# Tuning a nanobody against a tellurite resistance protein

The target is a tellurite resistance protein from Myxococcota.

Target sequence: MDVLPETVREVRATPVFDEITLPKGLRQSHRTRADTWGRIEVLEGRLRYVILEPEREEHELTPGAPGVITPGAAHEVVPLGPVRFRVVFLRAE

Starting nanobody, numbered sequentially rather than by an antibody scheme: QVQLVETGGGLVQPGGSLRLSCTASGFSISDYLMTWYRQAPGKQRELVAVISANGDSANYTDSVRGRFTISRDNTKNMVYLQMNSLKPEDTAVYYCNVLFDDSWGQGTQVTVSS

Predicted complex (target, then binder):
Amino acid sequence: MDVLPETVREVRATPVFDEITLPKGLRQSHRTRADTWGRIEVLEGRLRYVILEPEREEHELTPGAPGVITPGAAHEVVPLGPVRFRVVFLRAE
Amino acid sequence: QVQLVETGGGLVQPGGSLRLSCTASGFSISDYLMTWYRQAPGKQRELVAVISANGDSANYTDSVRGRFTISRDNTKNMVYLQMNSLKPEDTAVYYCNVLFDDSWGQGTQVTVSS
Repeated sequence: MDVLPETVREVRATPVFDEITLPKGLRQSHRTRADTWGRIEVLEGRLRYVILEPEREEHELTPGAPGVITPGAAHEVVPLGPVRFRVVFLRAE
Repeated sequence: QVQLVETGGGLVQPGGSLRLSCTASGFSISDYLMTWYRQAPGKQRELVAVISANGDSANYTDSVRGRFTISRDNTKNMVYLQMNSLKPEDTAVYYCNVLFDDSWGQGTQVTVSS
């Protein structure tokens, strides 16, 4: 899992999702835009974060153990039971 | 150049229907969750619908569930919003986008008025 560059700044955040309100397509392979980083912030519970590129990685995200979304990399997120989380988007400059 | 162009808006009576189209150019939509947002005057832009990359699942905000249907055609690089049983509260500029992107096109105006 990559480390967020020090040169990126937060541009927005999603609403808080739970295991019911999470957009269903996030459980399947998808991408974010090529110029945008993400930080997956778990507020409660556990979330499986799967990075599909360049090589498959699996991470369990919890409060205090955020995920990092690399721009343009295919990934998916899967609740491991009751969860509350959000995604913060960051861009250079 | 990445572009998303929304079309199909117009003036319609309450209870009417419209179908919005979104044409993407400069990239393939097939790997992305696609969305429709709307913005009424003086309000914040709100999420209306999200569709999975392959089109097999969708999410809707409560106020449109059962009335609106998001769909996509990845071979044509297009996204659609079928809007049925329209209400005055649906009056807004409608935008399509990649989920979690904050670059917006011109949108298409939908006006529901008797």

All structures and binding effects described here are computed predictions, not measurements.

## The CDR1 and CDR2 loops

Is the leucine 33 to glutamate mutant predicted to bind the target more strongly?

Prediction: No, it appears to bind more weakly than the starting nanobody, our baseline. The mutation puts a negative charge in place of a hydrophobic CDR1 side chain. Neither version can be placed reliably on the target, so contacts cannot explain the drop.

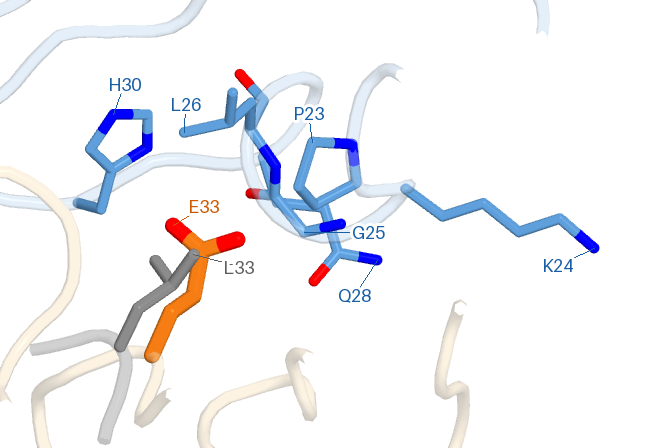
Binder leucine 33 to glutamate, with the old side chain gray, the new one orange and target residues, including Gly25, Leu26 and His30, blue. Throughout, dashed lines are the polar contacts of just the one model drawn; the text counts only contacts that most of the models share.

Is there any binding benefit from tyrosine 32 to arginine together with leucine 33 to isoleucine?

Prediction: None, the pair is an expected liability. In CDR1, an aromatic ring gives way to a flexible, positive side chain, while its neighbour stays hydrophobic but branches closer to the backbone. The binding geometry remains uncertain, and the two effects cannot be separated here.

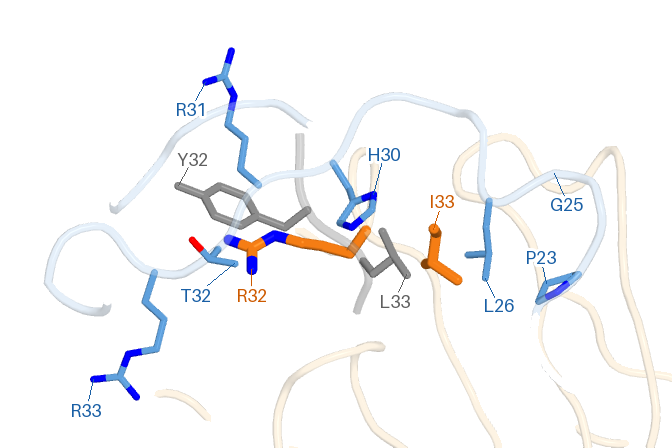
Binder tyrosine 32 to arginine and leucine 33 to isoleucine, with target Leu26, His30, Arg31 and Thr32.

Does serine 57 to asparagine bring about stronger binding than the baseline's?

Prediction: No, modelled binding weakens. A small hydroxyl side chain in CDR2 becomes a larger amide. Both can form hydrogen bonds, but no target partner can be assigned to either.

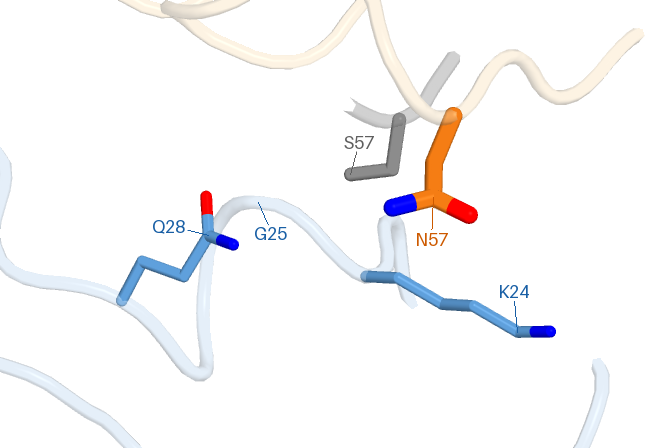
Binder serine 57 to asparagine, with target Lys24, Gly25 and Gln28.

Does tyrosine 32 to glutamate leave the nanobody's affinity intact?

Prediction: No, computed affinity drops. CDR1 loses a broad aromatic surface and gains a negative charge. Without a dependable model of the complex, there is no telling which matters more.

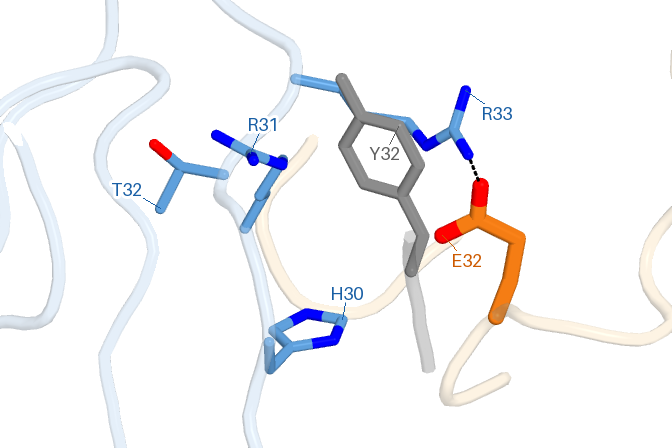
Binder tyrosine 32 to glutamate, with target His30, Arg31, Thr32 and Arg33.

Is the alanine 58 to glutamate mutant predicted to bind more strongly?

Prediction: No, it appears to bind more weakly. A methyl group in CDR2 is replaced by a longer, acidic side chain. The nanobody's placement is still unresolved, leaving the cause open.

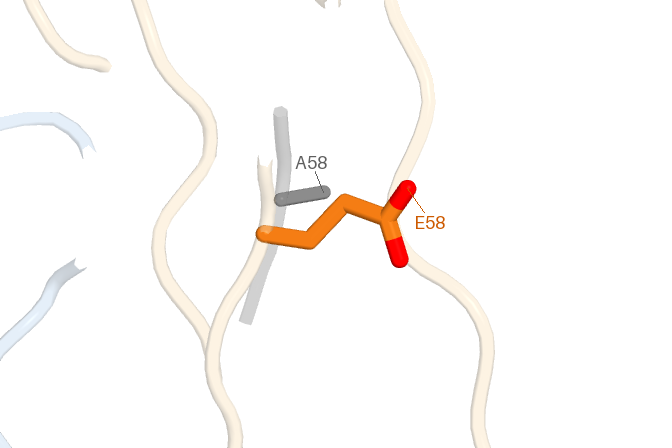
Binder alanine 58 to glutamate, with no target residue near enough to be drawn.

Does binding gain anything from tyrosine 32 to arginine on its own?

Prediction: No, it is a predicted liability even without the accompanying isoleucine. Neither charge improves on the binder's Tyr32, which may mean this CDR1 position prefers an aromatic ring, though there are no trustworthy contacts to confirm that.

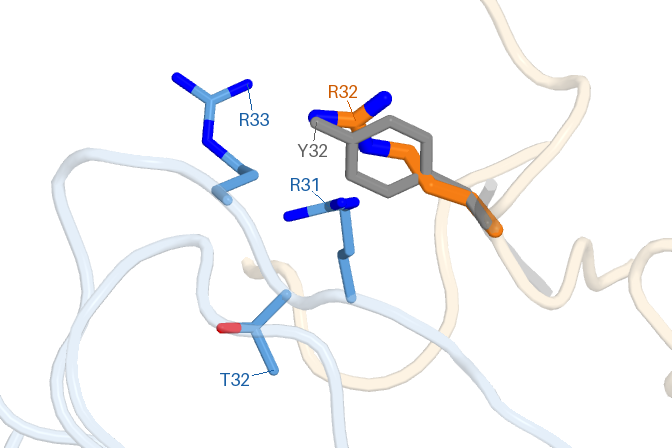
Binder tyrosine 32 to arginine, with target Arg31, Thr32 and Arg33.

Does serine 52 to threonine make for stronger binding than the baseline's?

Prediction: No, binding is expected to weaken. Threonine keeps the hydroxyl at this CDR2 position and adds only a methyl group. The structures are too uncertain to show why so modest a change is unfavorable.

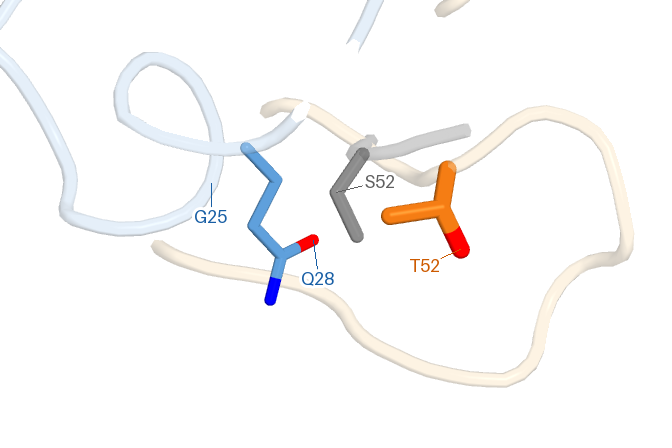
Binder serine 52 to threonine, with target Gly25 and Gln28.

Is affinity preserved after serine 57 to tryptophan and asparagine 59 to tyrosine?

Prediction: No, predicted affinity falls. Two small polar residues in CDR2 become large aromatics. Such rings can bury plenty of surface when they have somewhere to fit, but no convincing bound arrangement emerges, and neither can be blamed individually.

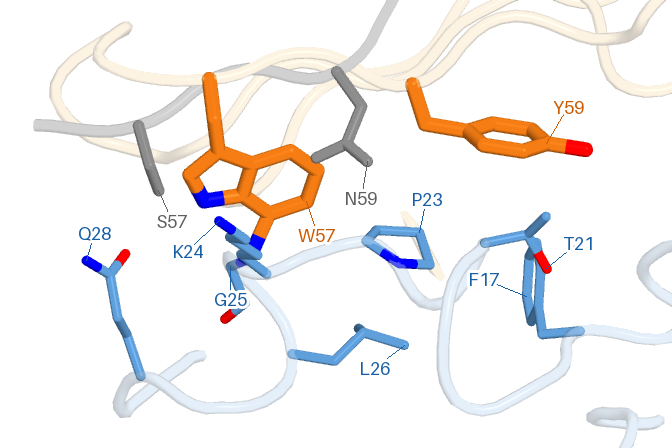
Binder serine 57 to tryptophan and asparagine 59 to tyrosine, with target Pro23, Lys24, Gly25 and Gln28.

Is a mutant combining asparagine 54 to aspartate with serine 57 to threonine predicted to bind more strongly?

Prediction: No, it appears to bind more weakly. CDR2 gains a negative charge and a methyl group, with little change in side-chain shape. How it meets the target remains unclear, as does each mutation's share of the loss.

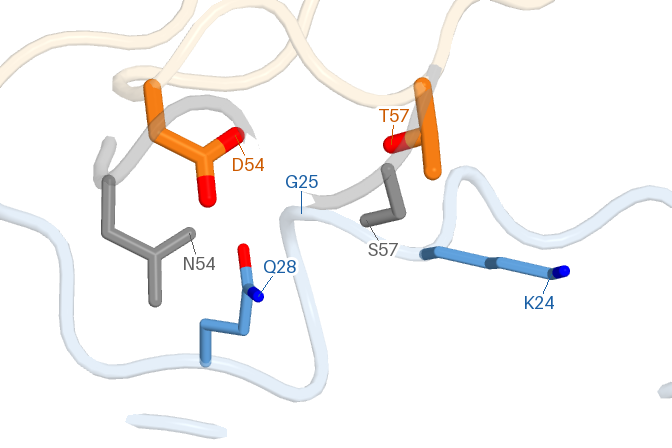
Binder asparagine 54 to aspartate and serine 57 to threonine, with target Lys24, Gly25 and Gln28.

## Position 100 in CDR3

Is there any binding benefit from phenylalanine 100 to tryptophan?

Prediction: None, it is a modelled liability. This CDR3 residue stays aromatic but acquires a larger ring system and a hydrogen-bond donor. Neither version has well-defined contacts to compare.

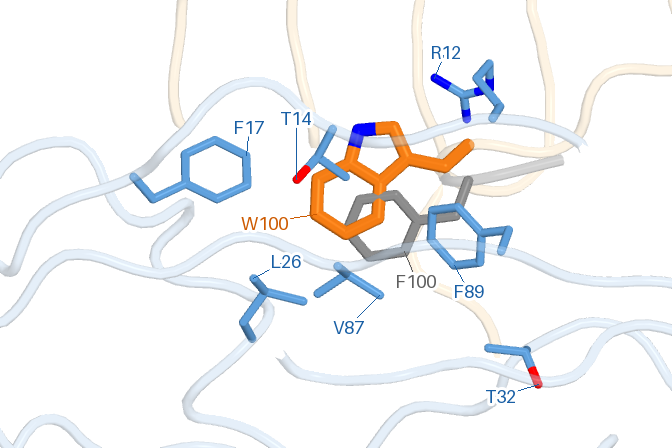
Binder phenylalanine 100 to tryptophan, with target Thr14, Phe17, Leu26 and Phe89.

Does phenylalanine 100 to valine produce stronger binding than the baseline's?

Prediction: No, computed binding weakens. Valine is hydrophobic too, but shorter and without a ring. With both a larger and a smaller replacement faring worse, phenylalanine's size and shape may suit the position, although the geometry is still unsettled. The starting nanobody remains the baseline.

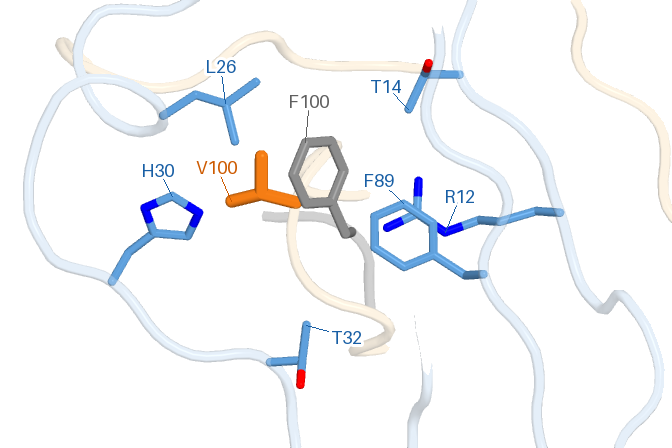
Binder phenylalanine 100 to valine, with target Thr14, Leu26, His30 and Phe89.

## Positions 54 and 56 in CDR2

Does asparagine 54 to arginine leave affinity unchanged?

Prediction: No, predicted affinity actually increases, and by a large margin. Where the baseline has no reliable placement, this mutant settles onto the target, with the binder's Arg54 lying against target Gln28 and hydrogen-bonding to it.

Arginine reaches much farther than asparagine and ends in a positive group rich in hydrogen-bond donors, which plausibly suits the glutamine in this target loop. The mutation is kept, and the Arg54 mutant becomes the baseline.

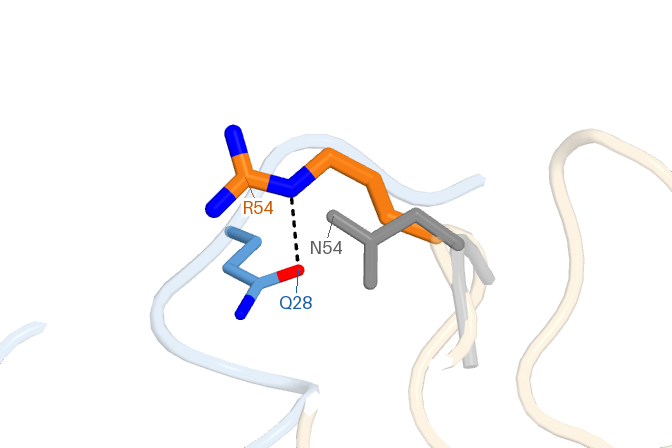
Binder asparagine 54 to arginine, with target Gln28.

Is the aspartate 56 to histidine mutant predicted to bind more strongly?

Prediction: No, it appears to bind more weakly than the new baseline. The binder's Asp56 also hydrogen-bonds to target Gln28, whereas histidine makes no consistent contact with the target. A compact carboxylate is a good hydrogen-bond acceptor, and the bulkier ring probably cannot reproduce its geometry.

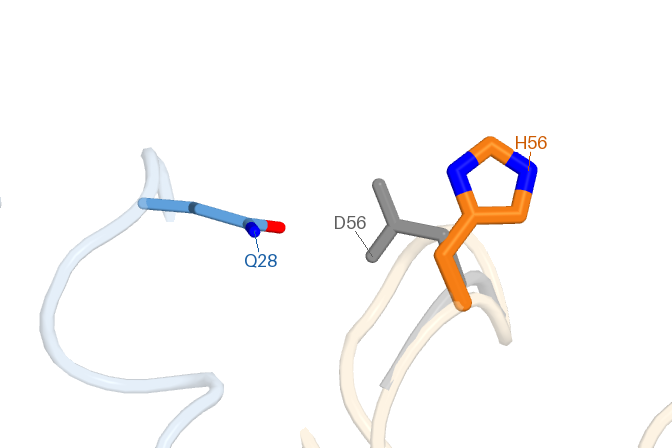
Binder aspartate 56 to histidine, with target Gln28.

Does binding benefit from arginine 54 to methionine?

Prediction: No, it is a severe predicted liability. Arginine both rests against target Gln28 and hydrogen-bonds to it, while methionine only grazes it. Methionine is long and flexible but lacks the charged, hydrogen-bonding tip, and the original asparagine is polar but short. The position seems to need reach and polar chemistry together, so Arg54 stays.

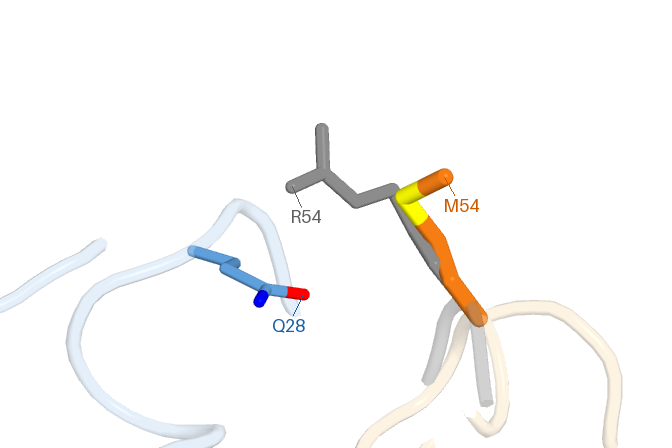
Binder arginine 54 to methionine, with target Gln28.

## Across CDR2 and CDR3

Do serine 57 to threonine and aspartate 102 to tryptophan bring about stronger binding than the baseline's?

Prediction: Yes, stronger binding is expected. In CDR2, threonine sits against target Lys24 just as serine does. The contacts change in CDR3, where the binder's Asp102 touches target Arg12 and forms salt bridges with it and with Arg91. Tryptophan gives up those bridges and nestles against target Val11, Arg12, Arg33, Thr36 and Phe89.

Its broad ring can cover hydrophobic side chains and lie along arginines, which may outweigh the lost charge pairing. Neither mutation is tested alone, however, so the gain belongs to the pair. Both join Arg54 in the baseline.

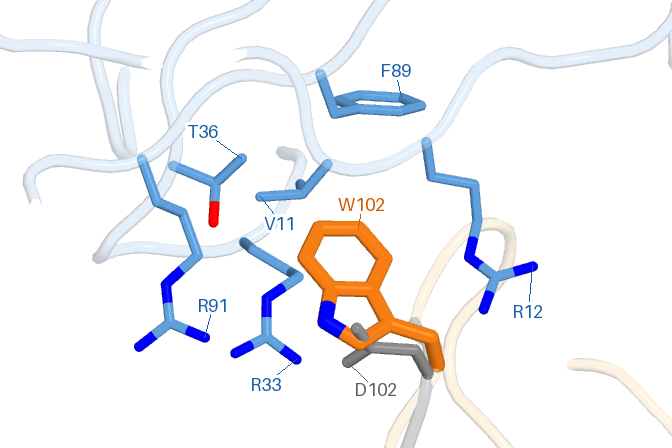
Binder aspartate 102 to tryptophan, with target Val11, Arg12, Arg33, Thr36, Phe89 and Arg91.

Do arginine 54 to aspartate and aspartate 56 to threonine leave affinity intact?

Prediction: No, computed affinity drops sharply. In the current baseline, the binder's Arg54 leans on target Gln28 and Asp56 supplies the hydrogen bond to it. With both replaced, the nanobody no longer has a dependable position on the target. That fits the earlier single mutations at these sites, though it does not reveal how the loss divides between them.

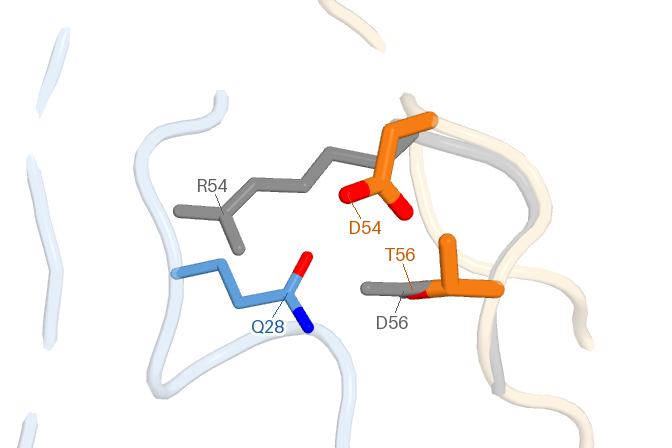
Binder arginine 54 to aspartate and aspartate 56 to threonine, overlaid on the baseline's pose beside target Gln28.

Is a mutant with phenylalanine 100 to arginine and aspartate 101 to tyrosine predicted to bind more strongly?

Prediction: No, it appears to bind far more weakly. In the baseline, the binder's Phe100 sits on a largely hydrophobic patch of target Thr14, Phe17, Leu26 and Phe89, while its neighbour Asp101 forms a salt bridge with target Arg33.

The mutant cannot be placed with confidence. Arginine would bring a charge to the greasy patch, and tyrosine would remove the charge that pairs with the target. Either or both could account for the loss.

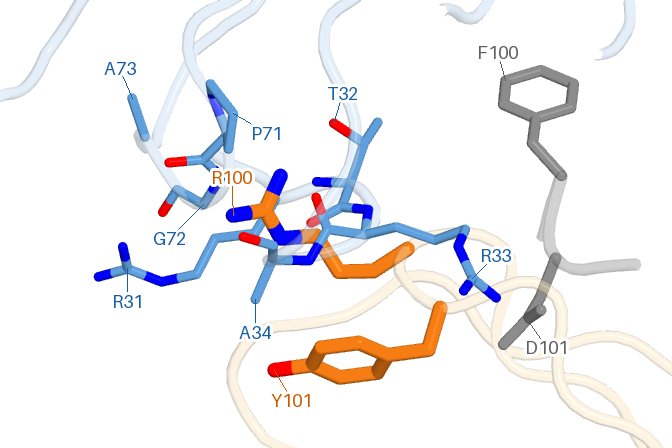
Binder phenylalanine 100 to arginine and aspartate 101 to tyrosine, overlaid on the baseline's pose near target Arg31, Thr32 and Arg33.

Is there any binding benefit from aspartate 56 to glutamine?

Prediction: None, it carries a large predicted cost. The baseline's Asp56 hydrogen-bonds to target Gln28, but with glutamine the whole binding arrangement becomes uncertain. Glutamine can form hydrogen bonds too, yet it is longer and neutral. Taken with the histidine result, this suggests that the position depends on aspartate's short reach, its charge, or both.

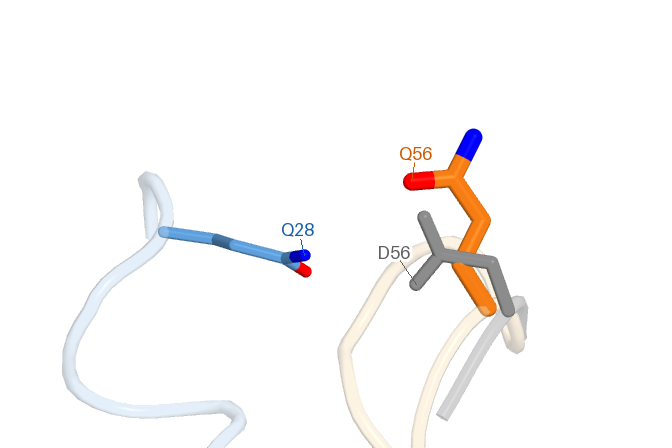
Binder aspartate 56 to glutamine, with target Gln28.

Does aspartate 101 to glutamate give stronger binding than the baseline's?

Prediction: No, modelled binding weakens greatly. The binder's Asp101 lies against target Arg33 and forms a salt bridge with it, whereas glutamate loses that pairing and merely brushes target Arg12. Next door, the binder's Trp102 also loses its contact with target Phe89. Since the charge is unchanged, the likely problem is one extra methylene group disturbing the fit of CDR3. Asp101 stays.

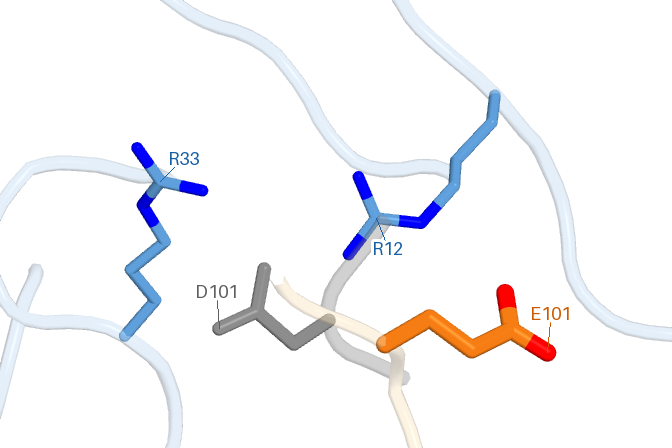
Binder aspartate 101 to glutamate, with target Arg12 and Arg33.

## The interface as a whole

The best design carries asparagine 54 to arginine, serine 57 to threonine and aspartate 102 to tryptophan. It is predicted to bind far better than the starting nanobody, with moderate confidence in the modelled interface.

Final sequence: QVQLVETGGGLVQPGGSLRLSCTASGFSISDYLMTWYRQAPGKQRELVAVISARGDTANYTDSVRGRFTISRDNTKNMVYLQMNSLKPEDTAVYYCNVLFDWSWGQGTQVTVSS

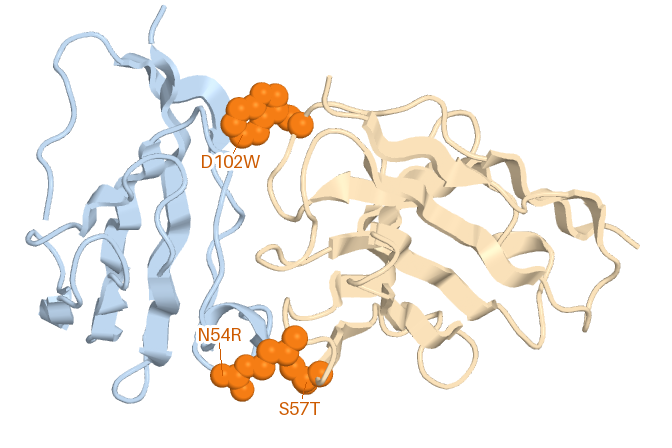
The final complex, with the target pale blue, the binder pale orange and the side chains that differ from the start as orange spheres.

In CDR2, the predictions favor a long, positive Arg54 and a short, acidic Asp56, both meeting target Gln28. Arg54 is the only mutation that produces a gain by itself. Nearby, the binder's Thr57 rests on target Lys24, while its Asn59 touches target Pro23 and Lys24 and hydrogen-bonds to the lysine's backbone.

In CDR3, they favor an aspartate flanked by aromatics. The binder's Phe100 covers the hydrophobic patch around target Phe17, Leu26 and Phe89, and its Asp101 pairs with target Arg33. Its Trp102, introduced alongside Thr57, spans target strand residues Val11, Arg12 and Phe89 and loop residues Arg33 and Thr36. The binder's Leu99, never varied, adds contact with target Pro23.

In CDR1, they favor the original residues: aromatic Tyr32 against target Arg31 and Thr32, and hydrophobic Leu33 against target Gly25, Leu26 and His30. The binder's Asp31, also never varied, meets target Arg31 through a salt bridge and a hydrogen bond between their backbones.

The predictions argue against charges at binder positions 32 and 33, against losing arginine's polar tip at 54, and against resizing Phe100 or lengthening the aspartates at 56 and 101. On this target, even a replacement with matching charge can carry a large predicted cost when its length differs.